# Mutating a minibinder against a bacterial RapZ C-terminal domain-containing protein

The target is a RapZ C-terminal domain-containing protein from bacteria.

Target sequence: MKQQITKLVAPESGPEKLSISIISFGFRNGIPPEADIVMDVRFLPNPYFIPGMRDKTGLDREVREFVSQQEPSRTFMKHFVNLLHFLIPQYQAEGKTYLSIAIGCTGGQHRSVSISCLLQEKLKADGCQVQLVHRDIPLGKGASGT

Starting binder sequence: MREELRRVVREAKEEADRMGLSYLKAAVYIYQAGVRAILSAGMEPFFTEEGSNELMRMIERVL

Computed backbone of the complex, before any changes:
Amino acid sequence: MKQQITKLVAPESGPEKLSISIISFGFRNGIPPEADIVMDVRFLPNPYFIPGMRDKTGLDREVREFVSQQEPSRTFMKHFVNLLHFLIPQYQAEGKTYLSIAIGCTGGQHRSVSISCLLQEKLKADGCQVQLVHRDIPLGKGASGT
Amino acid sequence: MREELRRVVREAKEEADRMGLSYLKAAVYIYQAGVRAILSAGMEPFFTEEGSNELMRMIERVL
């Protein structure tokens, strides 16, 4: 019984570490060509239609809480993390040093950003090296315009 | 419900084979089909950690 042992995503004894890159994106702007895994989360409830959330992003706590509190989001996260625990050791055994996970919704600002943040938190807590990029979040005021 | 999910997993494996997907890409493909079925059909026993482990075991058996 190894109840006191810190959770590990990847084998500690492996000769090399796997760096994980999470990319949030919008399908309207195309799938990132560098992605090893593409995950479509458009089936999750869309915050765009909630009053006051349309012009926010998954970087805003209110949007992340809305997304994370939905049962489909919780179920997806349990299953996806479990899938990654299966995949990561096998990618490492193949000699892969970087794994790119792209998570997409329609516009790339609400659901994909929210889920990507949750995933980064979970994988970091499991001891993974994780970078996160939000490809389609506008940087300007009123950002998307179009 | 468990037998329905097994059928979804088997059918997804057959489709992945017809597409020529590699072992790990097939795993991702089958996973997506399984989770979509779980959520669309409201298969509540599979909303849990234990349910997610069971789905992974089903996938591993067909890979």

All structures and outcomes here are computational predictions, and none comes from an experiment.

## 1. Leucine 55 to isoleucine

Mutating leucine 55 to isoleucine in the binder's third helix is predicted to impair binding severely. Both side chains pack against target His79, so the contacts do not explain the loss. Isoleucine branches closer to the backbone, which may suit this helical site poorly. The starting design remains the incumbent.

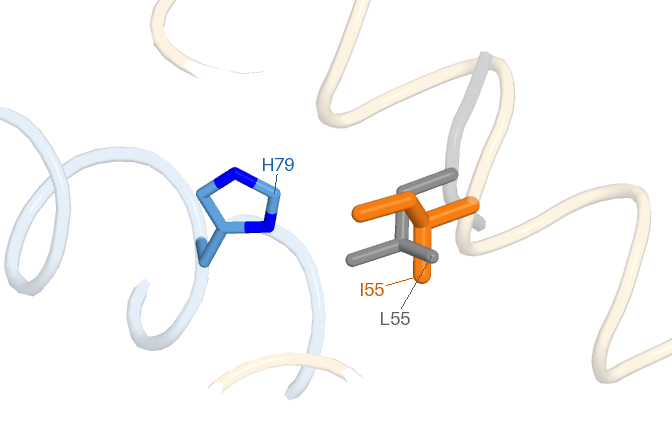
Leucine 55 to isoleucine beside target His79, with the old side chain gray, the new one orange and the target blue. In every panel, a dashed line is a polar contact in that particular model; a bond that most other predictions lack is treated as absent in the text.

## 2. Phenylalanine 47 to arginine

In the loop between the binder's second and third helices, phenylalanine 47 to arginine is predicted to be deleterious. Arginine keeps the packing on target Glu71 and Thr75 and the backbone hydrogen bond to Lys78. A flexible, charged chain may cover this patch less well than a flat ring. Phe47 stays.

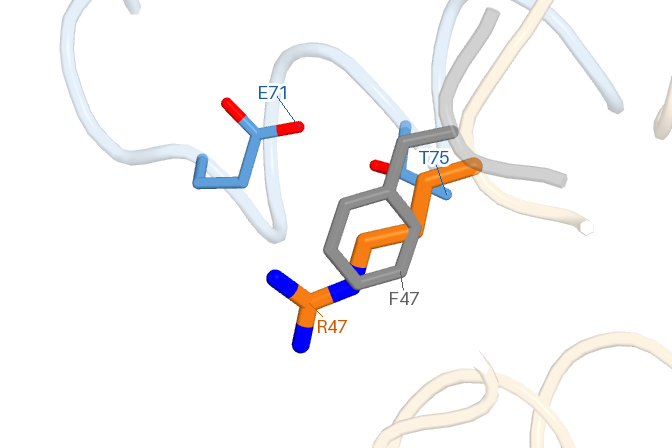
Phenylalanine 47 to arginine, with target Glu71 and Thr75.

## 3. Leucine 24 to lysine

The predicted effect of leucine 24 to lysine, in the binder's second helix, is neutral. Lysine retains leucine's packing on target Leu87, Gln90 and Tyr91 and adds a salt bridge to Glu94, while binder Tyr31 gains a hydrogen bond to the target's Phe76 backbone. Lysine's hydrocarbon stem probably substitutes for leucine, but the new bonds bring no net gain. The incumbent is unchanged.

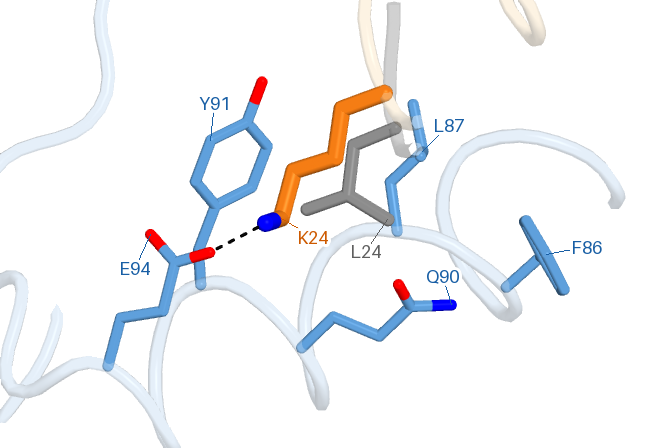
Leucine 24 to lysine, with target Leu87, Gln90, Tyr91 and Glu94.

## 4. Leucine 39 to alanine

Changing leucine 39 to alanine in the binder's second helix is predicted to be strongly deleterious. Leucine rests against target Phe43, Pro72 and Thr75, whereas the alanine variant cannot be placed reliably on the target. A methyl group is probably too small to fill this largely nonpolar site. Leu39 is retained.

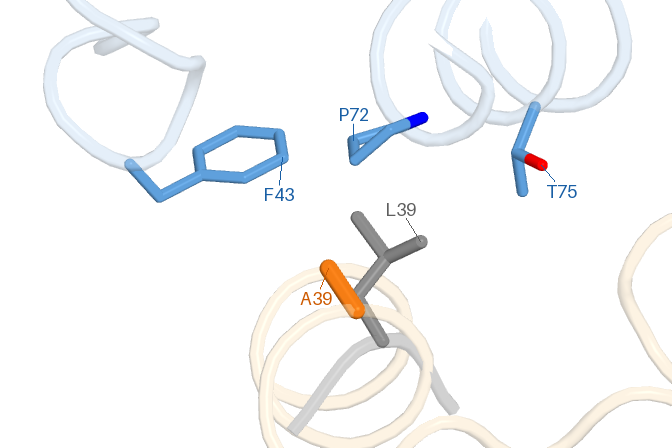
Leucine 39 to alanine, with target Phe43, Pro72 and Thr75.

## 5. Leucine 24 to tryptophan

With leucine 24 to tryptophan, binding is predicted to be badly impaired. No trustworthy bound arrangement emerges, so the new contacts are unknown. The space beside target Leu87, Gln90 and Tyr91 accepts leucine or flexible lysine but may be too tight for a rigid double ring. The mutation is dropped.

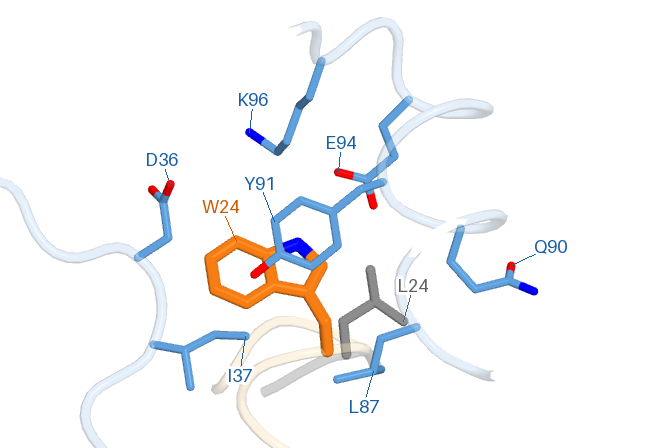
Leucine 24 to tryptophan, with target residues including Ile37, Leu87, Gln90 and Tyr91.

## 6. Leucine 24 to aspartate

Leucine 24 to aspartate is predicted to impair binding sharply. Aspartate touches and hydrogen-bonds to target Tyr91 but loses Leu87 and Gln90. Unlike lysine, it has little hydrocarbon to offer, and its negative charge may be unwelcome near target Glu94. Leu24 stays in place.

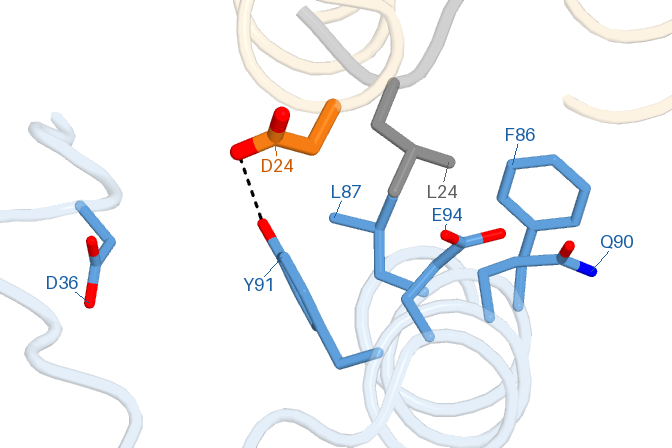
Leucine 24 to aspartate, with target Leu87, Gln90, Tyr91 and Glu94.

## 7. Valine 28 to leucine

A deleterious effect is predicted for valine 28 to leucine in the binder's second helix. Valine contacts target Ile37 and Leu87, while leucine contacts only Ile37. The larger side chain gains no partner, which suggests that it fits poorly between the target's strand and helix. The incumbent keeps Val28.

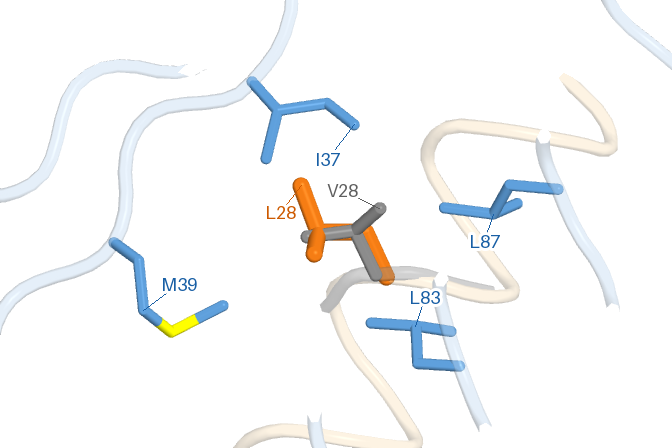
Valine 28 to leucine, with target Ile37, Met39, Leu83 and Leu87.

## 8. Leucine 39 to phenylalanine

Mutating leucine 39 to phenylalanine is predicted to impair binding. The ring preserves the contacts with target Phe43, Pro72 and Thr75 and also reaches Phe76, so lost contacts are not the cause. Taken with alanine, this suggests a site that needs filling but is best matched by leucine's size and shape. The mutation is not kept.

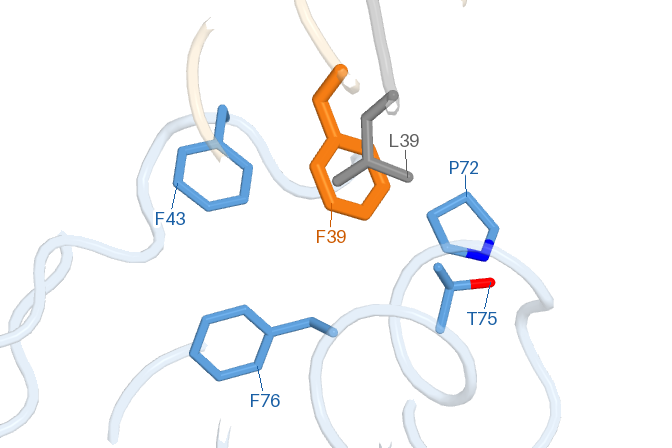
Leucine 39 to phenylalanine, with target Phe43, Pro72, Thr75 and Phe76.

## 9. Valine 28 to tyrosine

Valine 28 to tyrosine is predicted to be highly deleterious. The variant has no dependable position on the target. The penalty grows from leucine to tyrosine, consistent with limited room beside target Ile37 and Leu87. Val28 is retained.

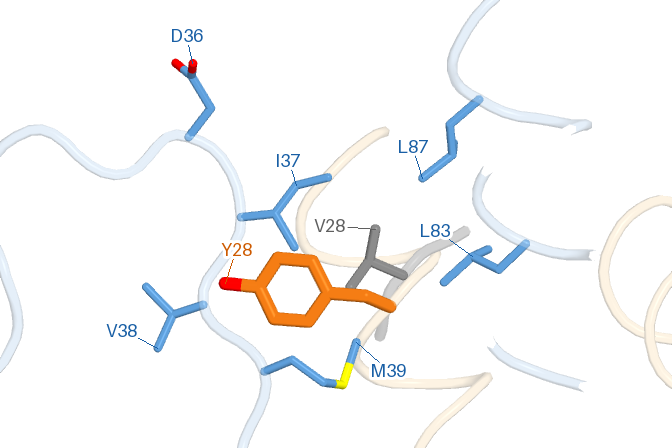
Valine 28 to tyrosine, with target residues including Ile37, Met39, Leu83 and Leu87.

## 10. Leucine 55 to lysine

For leucine 55 to lysine, the prediction is severely impaired binding. Leucine lies against target His79, but with lysine the placement of the binder becomes uncertain. A charge is probably costly where a nonpolar side chain covers the histidine ring. The incumbent stands.

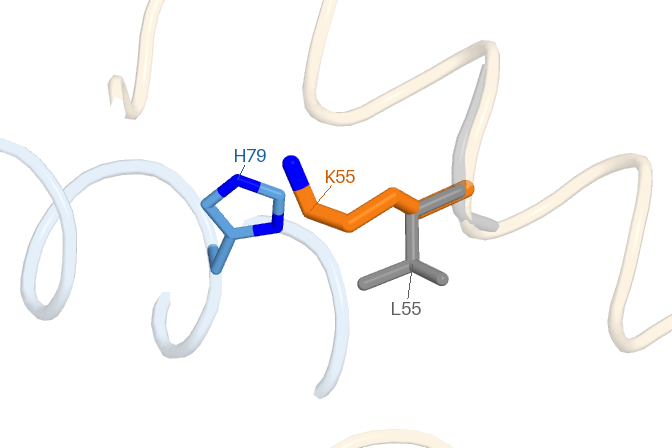
Leucine 55 to lysine beside target His79, with the variant superimposed on the earlier design's pose.

## 11. Alanine 37 to phenylalanine

In the binder's second helix, alanine 37 to phenylalanine is predicted to improve binding. Neither residue makes lasting contact with the target, but binder Tyr31 gains packing on target Phe76 and a hydrogen bond to its backbone. That bond also appears in trial 3 without benefit, so it is unlikely to be the whole explanation. The ring may act indirectly, by adjusting the binder's own packing. This variant becomes the incumbent.

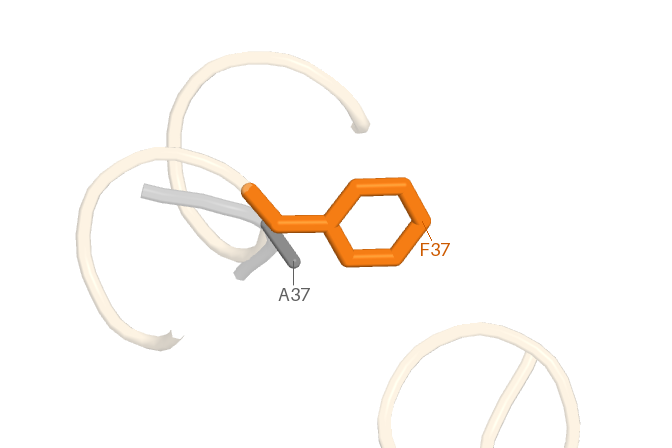
Alanine 37 to phenylalanine, with no target residue near enough to be drawn.

## 12. Phenylalanine 47 to tyrosine

Phenylalanine 47 to tyrosine is predicted to be neutral. Packing on target Glu71 and Thr75 persists, as does the backbone hydrogen bond to Lys78, and the hydroxyl finds no target partner. Since arginine fares worse with the same contacts, the aromatic ring appears to be what matters. Phe47 remains.

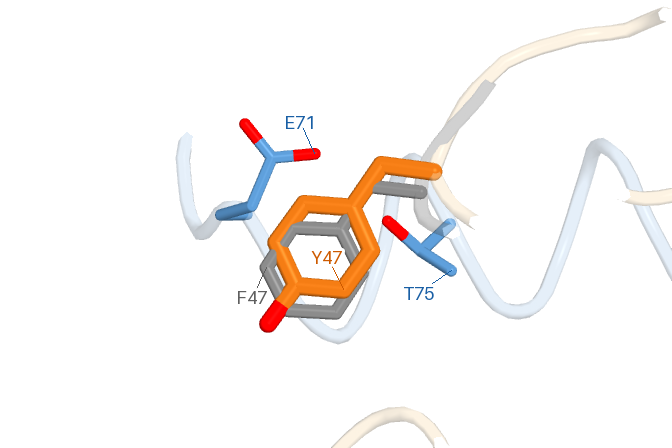
Phenylalanine 47 to tyrosine, with target Glu71 and Thr75.

## 13. Glutamate 60 to lysine

Reversing a charge in the binder's third helix, glutamate 60 to lysine is predicted to be beneficial. Both residues pack on target Phe86, and binder Met56 loses its contact with target Asn82, so the contacts give no clear reason. Lysine's longer hydrocarbon stem and positive charge may suit an aromatic ring better than a carboxylate does. Lys60 joins Phe37 in the new incumbent.

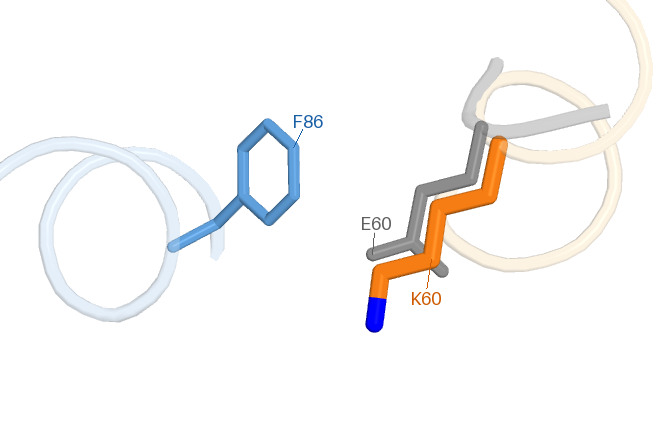
Glutamate 60 to lysine, with target Phe86.

## 14. Methionine 56 to glutamate

A large deleterious effect is predicted for methionine 56 to glutamate in the binder's third helix. Methionine packs on target Phe86 in the incumbent, whereas the variant yields no reliable complex. Replacing a pliable, nonpolar chain with an acid probably spoils the cover over that ring. Met56 is kept.

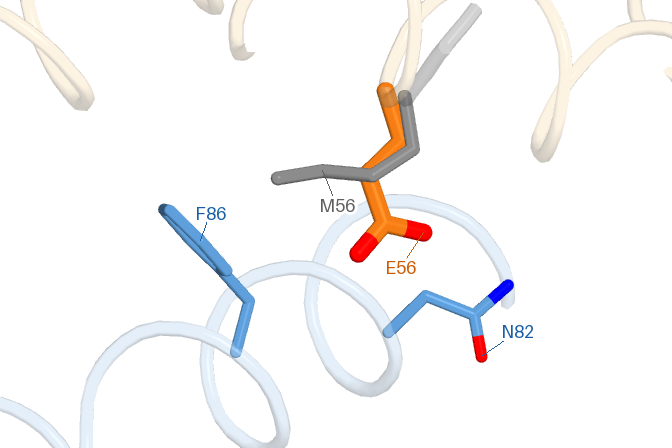
Methionine 56 to glutamate, with target Asn82 and Phe86.

## 15. Phenylalanine 47 to tyrosine

Tested now in the incumbent carrying Lys60, phenylalanine 47 to tyrosine is predicted to leave binding essentially unchanged. The contacts with target Glu71, Thr75 and Lys78 are preserved as in trial 12, supporting the view that either ring serves. The mutation is not adopted.

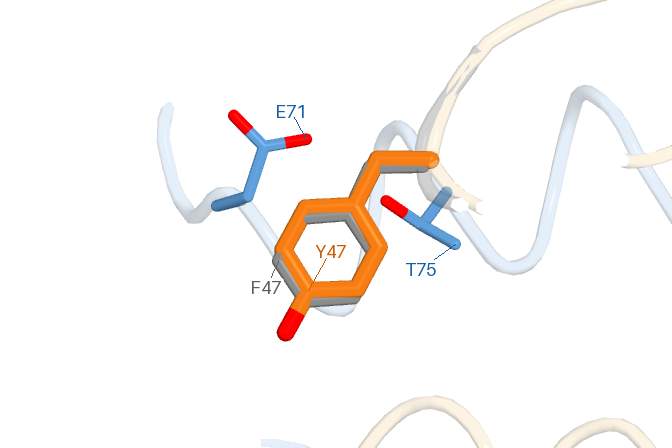
Phenylalanine 47 to tyrosine, shown with target Glu71 and Thr75.

## 16. Tyrosine 31 to phenylalanine

Mutating tyrosine 31 to phenylalanine in the binder's second helix is predicted to improve binding. In the incumbent, tyrosine packs on target His79 and Leu83 and no longer hydrogen-bonds to the target. Phenylalanine keeps that packing and adds Met39, Phe76 and Phe80, while binder Met56 regains target Asn82. Without a hydroxyl to bury, the ring probably settles more fully into this hydrophobic pocket. Phe31 is carried forward.

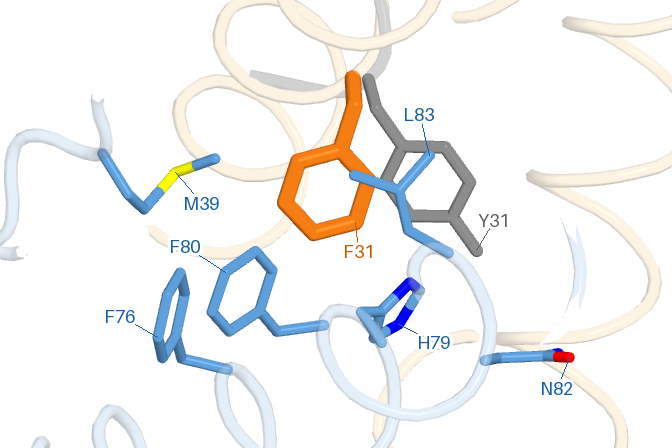
Tyrosine 31 to phenylalanine, with target Met39, Phe76, His79, Phe80 and Leu83.

## 17. Leucine 55 to aspartate

Leucine 55 to aspartate is predicted to be severely deleterious. As with lysine, the binder cannot be positioned with confidence. Both charges and even isoleucine fare badly, suggesting that the site against target His79 depends on leucine's shape as well as its nonpolar character. Leu55 stays.

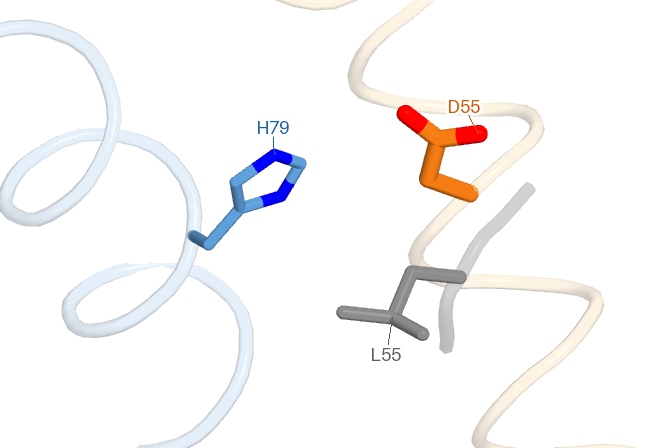
Leucine 55 to aspartate, with target His79.

## 18. Glutamate 49 to aspartate

Shortening glutamate 49 to aspartate in the binder's third helix is predicted to be neutral. Glutamate only grazes target Lys78, whereas aspartate packs against it, though without a salt bridge. The charge is conserved and the contact seems peripheral. The incumbent keeps Glu49.

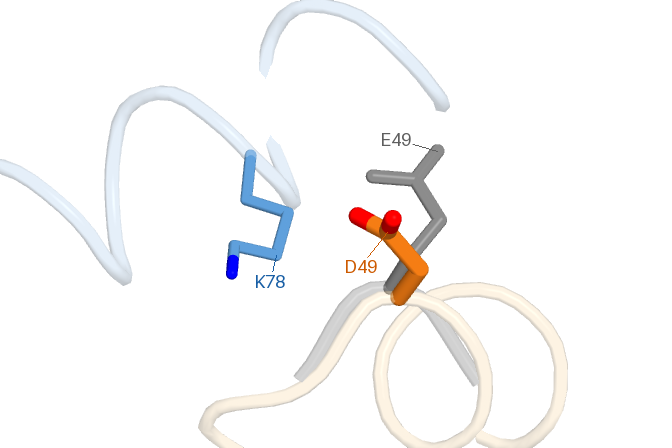
Glutamate 49 to aspartate, with target Lys78.

## 19. Glutamine 32 to glutamate

The predicted outcome of glutamine 32 to glutamate, in the binder's second helix, is neutral. Glutamine hydrogen-bonds to the backbone of target Val38 and packs on Met39; glutamate loses these contacts and brings a like charge near target Asp40. Meanwhile, binder Tyr23 trades packing on target Phe86 for a hydrogen bond to Gln90, and binder Leu24 shifts from Gln90 toward Asp36 and Ile37. This rearrangement may offset the local losses. Gln32 is retained.

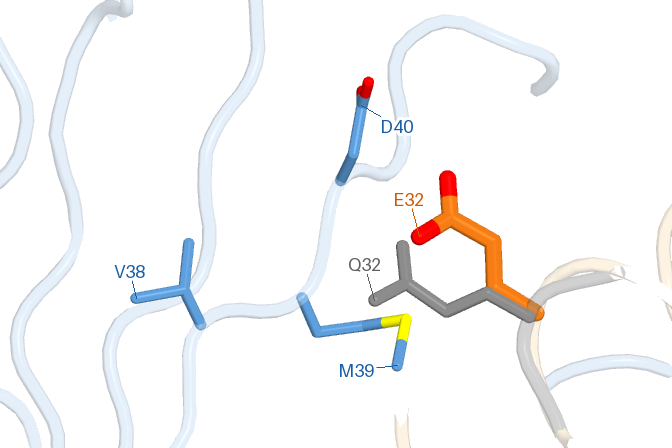
Glutamine 32 to glutamate, with target Val38, Met39 and Asp40.

## The final design

The best design is the incumbent from trial 16, combining alanine 37 to phenylalanine, glutamate 60 to lysine and tyrosine 31 to phenylalanine. It is predicted to bind far better than the starting design, with a confidently modelled interface.

Final binder sequence: MREELRRVVREAKEEADRMGLSYLKAAVYIFQAGVRFILSAGMEPFFTEEGSNELMRMIKRVL

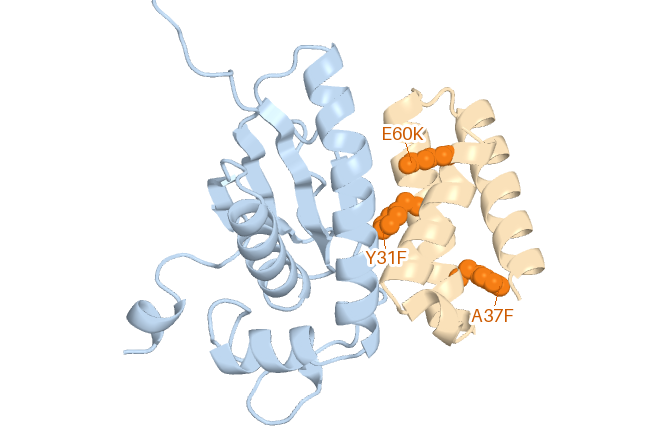
The final complex, with the target pale blue, the binder pale orange and the side chains that differ from the start as orange spheres.

## What this target wants from a binder

The predictions favor closely fitted, nonpolar side chains along the target's His79 helix and the adjacent strand. At the center, binder position 31 does best with phenylalanine, in the pocket formed by target Met39, Phe76, His79, Phe80 and Leu83. Leucine is preferred at binder position 55, against target His79, and at 39, against target Phe43, Pro72 and Thr75. Binder position 28 favors compact valine beside target Ile37.

Toward the edges, binder position 24 accepts leucine or lysine against target Leu87, Gln90 and Tyr91, and position 47 accepts phenylalanine or tyrosine over target Glu71 and Thr75. Target Phe86 favors methionine at binder position 56 and lysine at 60 over glutamate at either. Away from the interface, phenylalanine is favored over alanine at binder position 37. The final model also has hydrogen bonds from binder Ser52 and Asn53 to target Asn82 and a salt bridge from binder Arg36 to target Asp40, though these binder positions are untested.

In the binder, the predictions argue against aspartate or tryptophan at 24, enlarging 28, alanine or phenylalanine at 39, arginine at 47, and a charge or isoleucine at 55. Added contacts alone do not ensure better predicted binding; the size and shape of the side chain appear to matter more.